The target is the ribonuclease P protein component from a Clostridiales bacterium, a partner of the RNA that trims precursor tRNAs. Its chosen face poses a mixed problem. One helix interleaves basic residues (R11, R18, K19) with greasy ones (F13, L14, I15, Y17). Beside it lie strand residues such as Y31, T45 and A84, and a loop carrying G47, K48 and K49. A lone acid, D9, sits next to the helix. A binder must therefore answer positive charge and bury hydrophobic surface within a small area.

The parent sequence is an 86-residue minibinder that begins with acids on its first helix (E9, D10, E12, E16) facing the arginines and lysine, and with M38, M78 and Y82 around L14. Each candidate below is one swap on the best design so far. Everything here is computed, not measured: the structures are models, and the effects on binding are predictions made by scoring those modelled interfaces.

Target sequence: MKKTVSLCDNRRFLILYRKGRKTAASSFVLYIKPNGLSVNRLGITVGKKAVGNAVKRNRAKRVIREAYRLCEPHIKTGYDFVIASRGKTPYMKSFFVRDELSAAFEKEKIFLNS

Starting binder sequence: NPLEPLTPEDREIVEEVQEAYRRKLGRPVSVEIVQRGMDLVQPFIMGPFSEEDVREALEAQGLPDVSAEQVYHALRTMKDLYVGDQ

This is the structural model for those sequences.
């Protein structure tokens, strides 16, 4: 990803949960907060008991990451995102998750031409 | 497994959690316990978890002497304050 780096710090996830704007979709929950940087930061979280095993948890992360990658060329920079998986996420196609993510980004005015 | 320094924003979280913890449980919680909970947030906060889940995570981090009961309640407090039931 050209405009995004990983958000890996657990304490930064809490900051987004505490202060971020929240948008729920069927396949995920999205938290958004301005970061004051020239890049975006993306964290993906998958609850251990919400998504059963390591294979499914890794698939949920890959599906969400691919959906984000497809949106990234068209969105603003300077935001932190946390995308939290739901139980159904590992069973969904990336294009479906991308369509929901695009709708969430549009609602939150993240697209470059909005 | 040393604790990372608290930023001012992290300290605000610690204070909010300590206040809510005391109000719900009737007893205080240390800064260290809250910090241990903050460092375990990702695998637990967005779904169900038990005290045993927390104990296993602490043991995996080489922290068997840290109270899993207190960390569990700190994590539960964070979930209630910031996430709610999803």

## L40M

Position 40 lies on the binder's second helix. Does L40M make the binder stick better to the target?

Yes, the prediction is better binding, and L40M joins the parent sequence. L40 has no steady contact with the target; M40 just grazes target N10. Next door, binder V41 gains a backbone hydrogen bond to N10. Methionine is longer and more flexible than leucine, which may let it reach the target's edge, though so light a touch explains only part of the gain.

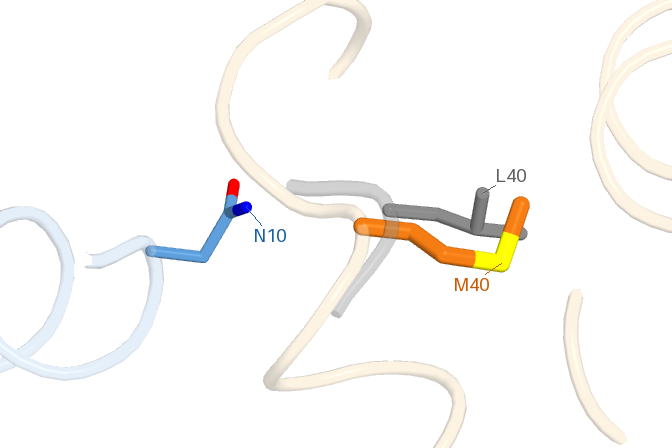
Close-up of L40M, with the old side chain in gray, the new one in orange and target residue N10 in blue. Throughout, dashed lines are the polar contacts of just the one model drawn; the text counts only contacts that most of the models share.

## G47D

Position 47 is in a binder loop. What does G47D do to predicted binding?

Decline, and a large one, so the parent sequence stands. The glycine only brushes target A50. The aspartate does more: it packs on target G47 and K48, and its side chain hydrogen-bonds to the backbone of K48. Yet binder Q42 loses its backbone hydrogen bond to T45, and P43 loses a backbone pairing with K48. A plausible reading is that the bulkier side chain disturbs the neighboring loop contacts, costing more than it brings.

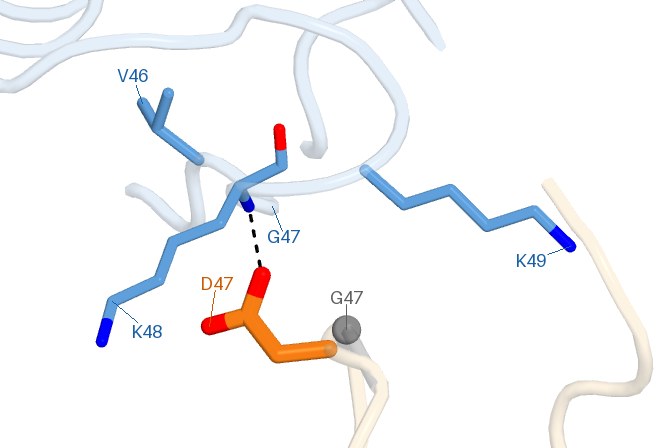
Close-up of G47D, with the old binder laid onto the new pose and target residues V46, G47, K48 and K49 drawn.

## M38H

Position 38 is on the second helix. Would M38H be a step backward for this binder?

Yes, predicted binding worsens greatly, and the swap is dropped. M38 packs on target R11 and L14. H38 keeps both, adds packing on N10, and hydrogen-bonds to the backbone of both N10 and R11, one bond from its own backbone and one from its side chain. Elsewhere, E4 and P5 lose backbone hydrogen bonds to R11, and E12 loses its salt bridge with R18. Perhaps a stiff, polar ring is a poor stand-in for methionine's long, flexible chain.

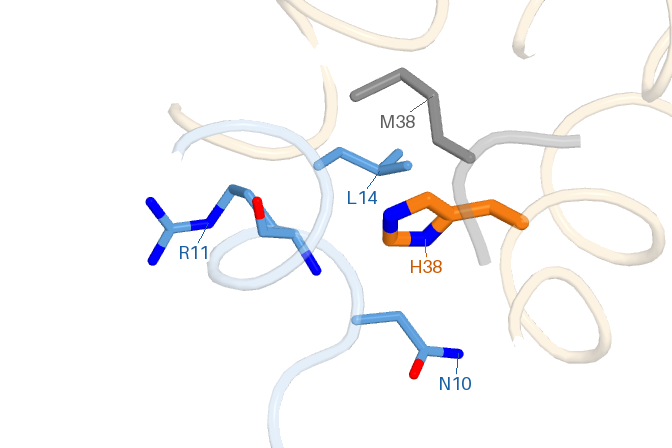
Close-up of M38H, with target residues N10, R11 and L14 drawn.

## G47A

Back in the loop, the smallest possible side chain is added. After G47A, how well does this binder bind?

Probably less well than before, so glycine stays. The loss is plain, though not as heavy as with aspartate. A47 packs on target G47, where the glycine merely brushed A50, and no other contact is recorded as lost. The contacts alone don't explain the result. Since both larger residues do worse here, the likeliest inference is that this spot has little room for any side chain.

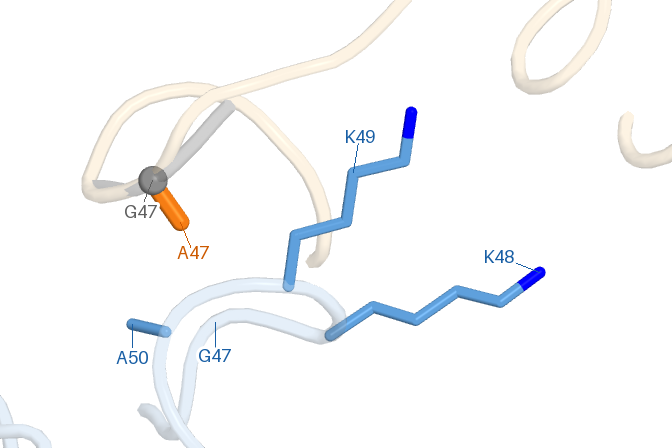
Close-up of G47A, with target residues G47, K48, K49 and A50 drawn.

## Q86E

Position 86 is the binder's last residue. Is Q86E likely to gain or lose affinity for the target?

Likely to lose affinity, by the prediction, and it isn't carried forward. Q86 lightly touches target K22, V29, Y31 and R86; E86 keeps only V29 and R86. On paper, a negative charge near K22 and R86 ought to help, but no salt bridge forms in the model. The thinner contact agrees with the loss, yet these touches are so slight that the cause stays uncertain.

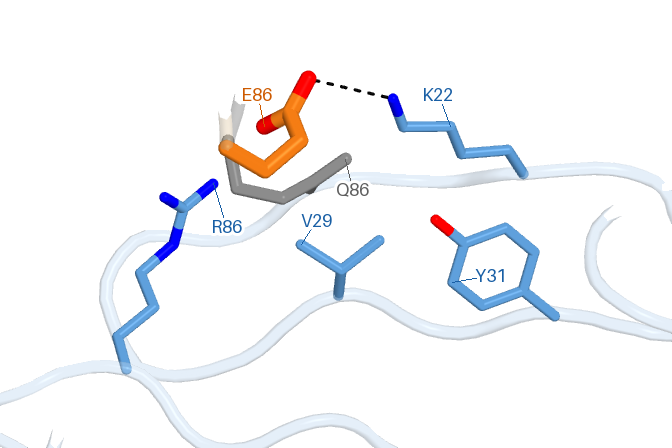
Close-up of Q86E, with target residues K22, V29, Y31 and R86 drawn.

## E4K

Position 4 is in the loop before the first helix, and this swap reverses its charge. Does E4K make the binder stick better to the target?

Yes, predicted binding improves, and E4K joins L40M in the parent sequence. E4 offers a backbone hydrogen bond to target R11, which K4 keeps. The new side chain adds a salt bridge with target D9 and packs on R11, although its positive charge also sits near R11's. In the starting model the glutamate lay close to D9, like charge beside like. Trading that for an opposite charge is the natural explanation.

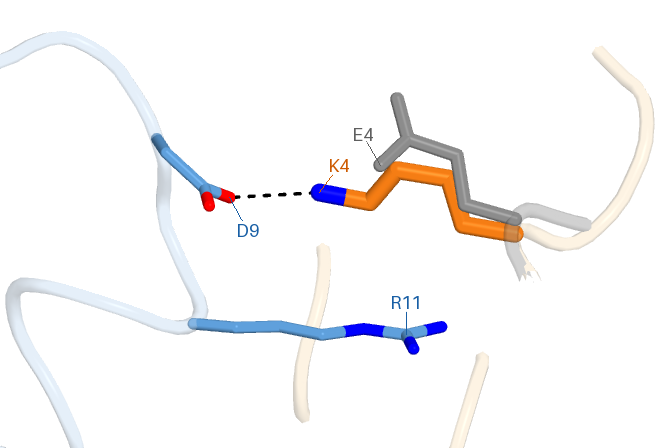
Close-up of E4K, with target residues D9 and R11 drawn.

## I45F

Position 45 is in a binder loop. What does I45F do to predicted binding?

None: no real change is expected, and isoleucine is kept. I45 packs on target Y17, while the larger F45 covers both Y17 and L14. In exchange, V41 stops packing on L14 and P48 stops packing on A50. The extra aromatic surface seems to be paid for by its neighbors, which would leave the balance about level.

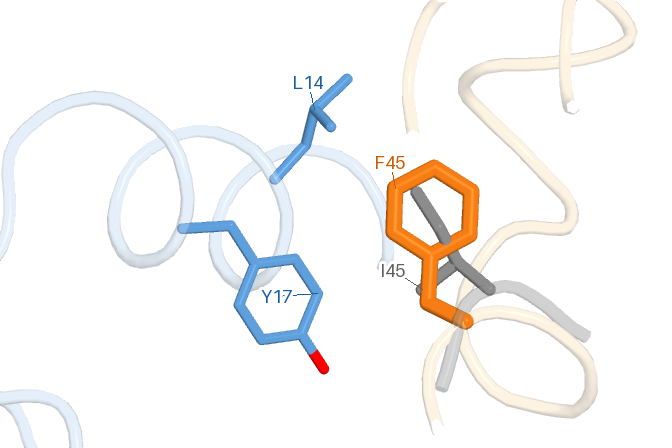
Close-up of I45F, with target residues L14 and Y17 drawn.

## E16F

Position 16 is on the first helix. Would E16F be a step backward for this binder?

Yes, a large one by the prediction, and the glutamate remains. E16 makes a salt bridge with target R18; F16 can only pack against it. Binder E9 picks up a salt bridge with K19, but I13 no longer packs on R18, and V41 loses its backbone hydrogen bond to N10. D39 also moves out of D9's reach, which should be a small relief. The simplest inference is that R18 prefers a negative partner to a neutral ring.

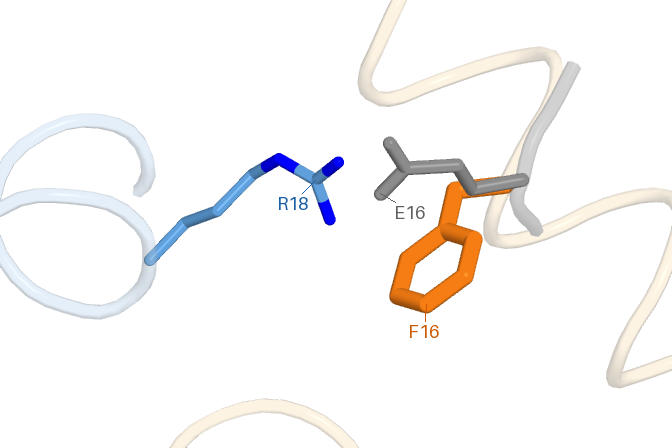
Close-up of E16F, with target residue R18 drawn.

## M38L

Position 38 again, now with a hydrophobic replacement. After M38L, how well does this binder bind?

Probably much less well than before, so methionine stays. L38 still packs on target L14 and gains a backbone hydrogen bond to N10, but it loses its packing on R11. K4 lets go of D9 and R11 entirely, while I13 now packs on R11 and I45 on L14. Staying greasy is evidently not enough. Leucine is shorter and branched, so methionine's reach may be what matters, which would also fit the histidine result.

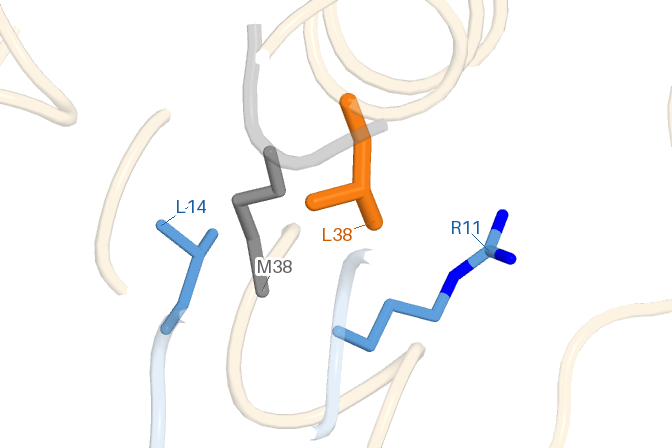
Close-up of M38L, with target residues R11 and L14 drawn.

## Q42I

Position 42 is in the loop after the second helix. Is Q42I likely to gain or lose affinity for the target?

Likely to gain affinity, by the prediction, and Q42I joins the parent sequence. Q42's side chain hydrogen-bonds to the backbone of target C8, a bond isoleucine cannot make. I42 keeps the backbone hydrogen bonds to N10 and T45 and the packing on N10 and F13. P43 loses its backbone pairing with K48, and D39 no longer crowds D9. A hydrophobic side chain may simply suit F13 better than a polar amide, though this swap can't separate greasiness from shape.

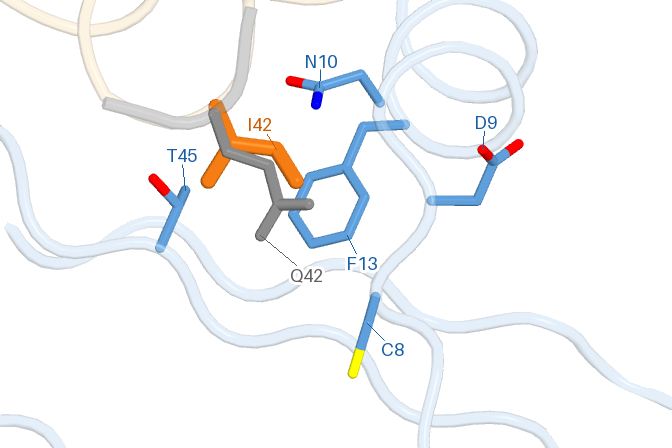
Close-up of Q42I, with target residues C8, D9, N10, F13 and T45 drawn.

## D39Q

Position 39 is on the second helix. Does D39Q make the binder stick better to the target?

No, predicted binding becomes far worse, and the aspartate is retained. D39 pairs a backbone hydrogen bond to target N10 with a salt bridge to R11. Q39 keeps the first and loses the second. K4 also loses its salt bridge with D9 and its packing on R11, while D10 gains packing on R11. Glutamine is polar but uncharged, so it probably cannot replace the aspartate's hold on R11.

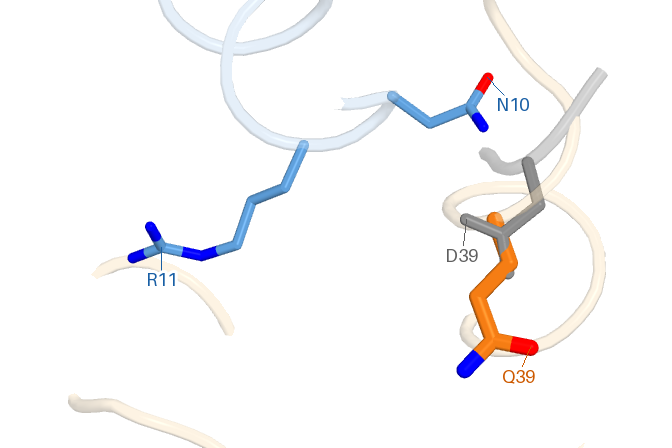
Close-up of D39Q, with target residues N10 and R11 drawn.

## D10E

Position 10 is on the first helix, and here the acid grows by one carbon. What does D10E do to predicted binding?

None: it is expected to bind about as before, and the parent sequence is unchanged. D10 makes a salt bridge with target R11. E10 keeps it and adds some packing on the same residue, while K4 gains a backbone hydrogen bond to R11. With the charge preserved, it's reasonable that little shifts.

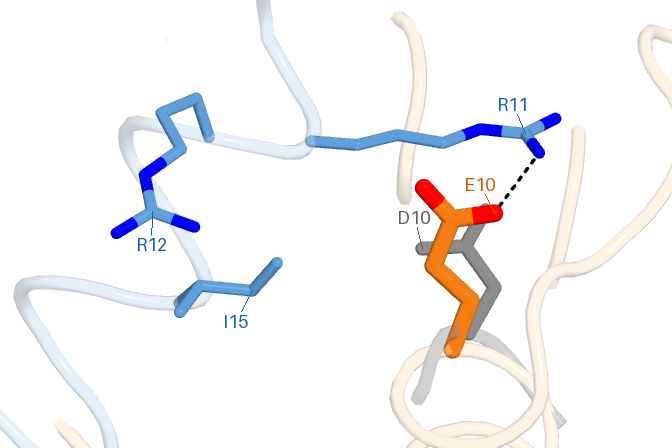
Close-up of D10E, with target residues R11, R12 and I15 drawn.

## M46N

Position 46 is in a binder loop. Would M46N be a step backward for this binder?

No, it is more like standing still in the prediction, and methionine is kept. That is surprising. M46 packs on target Y17, Y31, T45 and A84, and the shorter, polar N46 keeps only A84. Losing that much hydrophobic contact would normally be costly, and nothing recorded elsewhere makes up for it. The contacts don't explain this one.

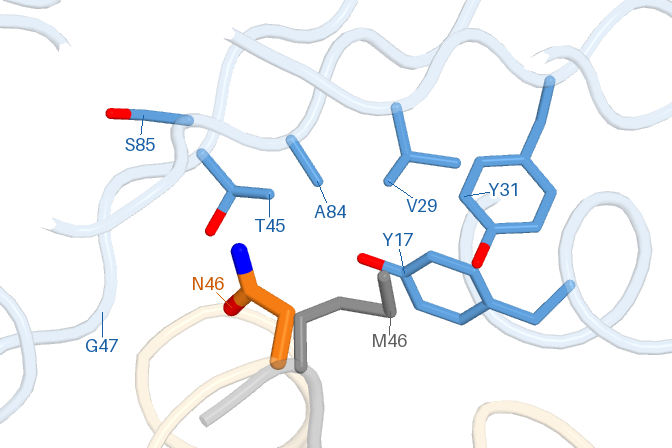
Close-up of M46N, with target residues Y17, V29, Y31, T45, G47, A84 and S85 drawn.

## D10S

Position 10 returns, this time without its charge. After D10S, how well does this binder bind?

Probably about as well as before, so the aspartate simply stays. S10 only grazes target R11, giving up the salt bridge, and P5 loses its backbone hydrogen bond to R11. One possible reason for the small effect is that D39 also engages R11, leaving D10's charge partly redundant.

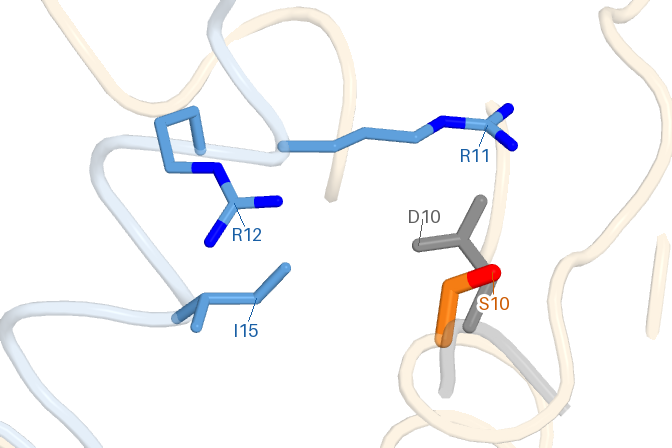
Close-up of D10S, with target residues R11, R12 and I15 drawn.

## Y82L

Position 82 is on the binder's last helix. Is Y82L likely to gain or lose affinity for the target?

Likely to lose affinity, and by a wide margin, so the tyrosine stays. Both residues pack on the same three target residues, L14, Y17 and R18. But E9 and E12 lose their salt bridges with R18, and I42 loses its backbone hydrogen bond to T45. New salt bridges, E9 with K33 and D10 with R12, don't make up for this. Leucine lacks tyrosine's broad aromatic ring, which may matter beside Y17 and R18.

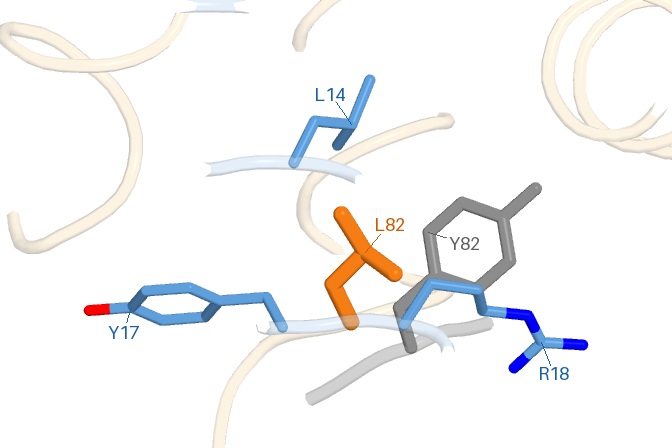
Close-up of Y82L, with target residues L14, Y17 and R18 drawn.

## D39H

Position 39 again, now with a ring. Does D39H make the binder stick better to the target?

No, predicted binding is far worse, and the swap is dropped. As with glutamine, the backbone hydrogen bond to target N10 survives and the salt bridge with R11 goes. K4 again loses its contacts with D9 and R11. Histidine is neutral or positive, never negative, so it likely fails R11 for the same reason glutamine does.

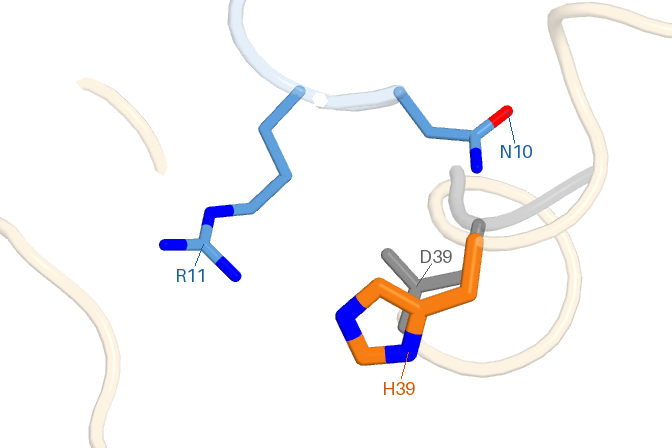
Close-up of D39H, with target residues N10 and R11 drawn.

## I42L

Position 42 now trades one hydrophobic residue for its isomer. What does I42L do to predicted binding?

Decline, and a large one, so isoleucine stays. L42 still packs on target N10 and F13 and keeps its backbone hydrogen bond to N10, but the one to T45 is lost. V41 also stops packing on L14, while E9 gains a salt bridge with R12. The two side chains are equally greasy and differ only in branching, so shape probably matters here.

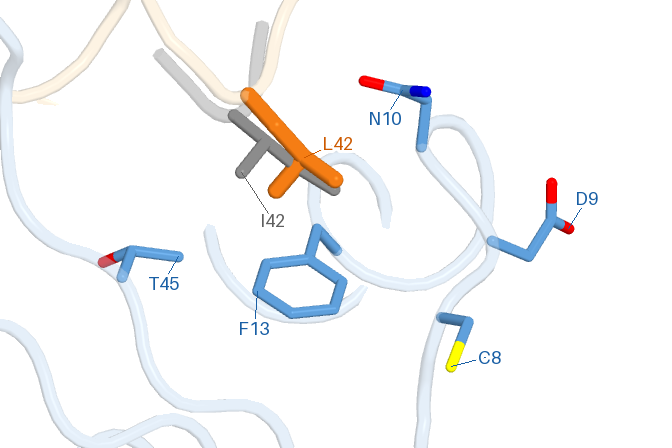
Close-up of I42L, with target residues C8, D9, N10, F13 and T45 drawn.

## What this site asks for

The best design overall is the start plus L40M, E4K and Q42I, and it is predicted to bind far better than the start.

Final binder sequence: NPLKPLTPEDREIVEEVQEAYRRKLGRPVSVEIVQRGMDMVIPFIMGPFSEEDVREALEAQGLPDVSAEQVYHALRTMKDLYVGDQ

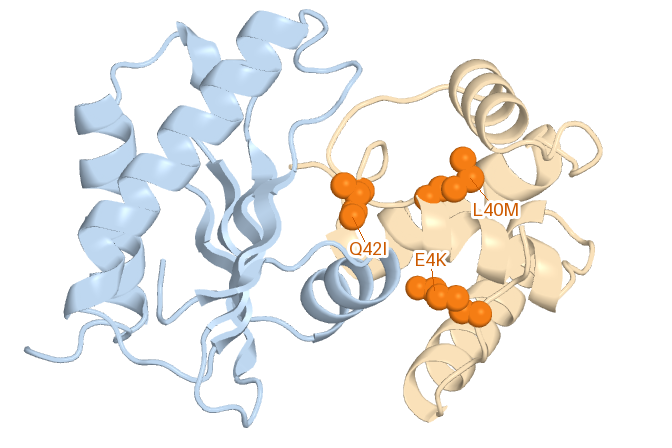
The whole final complex, with the target in pale blue, the binder in pale orange and the side chains that differ from the start as orange spheres.

The predictions favor a binder that matches charge precisely and fills its greasy contacts with the right shape. Position 39 needs a negative side chain for target R11, since neither glutamine nor histidine serves. Position 16 also favors its acid, facing R18. Position 10 is more forgiving: glutamate and serine both leave the prediction about level. Position 4, beside D9, favors a positive lysine over glutamate.

Among the hydrophobic positions, 38 favors methionine over both leucine and histidine, and 42 favors isoleucine over both glutamine and leucine. Position 82 favors tyrosine over leucine. Position 40 gains modestly in contact from methionine. Positions 45 and 46 tolerate the one swap each was given, the latter for reasons the contacts don't show.

What to avoid is bulk at loop position 47, where glycine outdoes both alanine and aspartate, and a negative charge at position 86, though the reason there is unclear. More contact is not a safe guide: several swaps gain contacts of their own and are still predicted to bind worse, often as neighboring contacts fall away.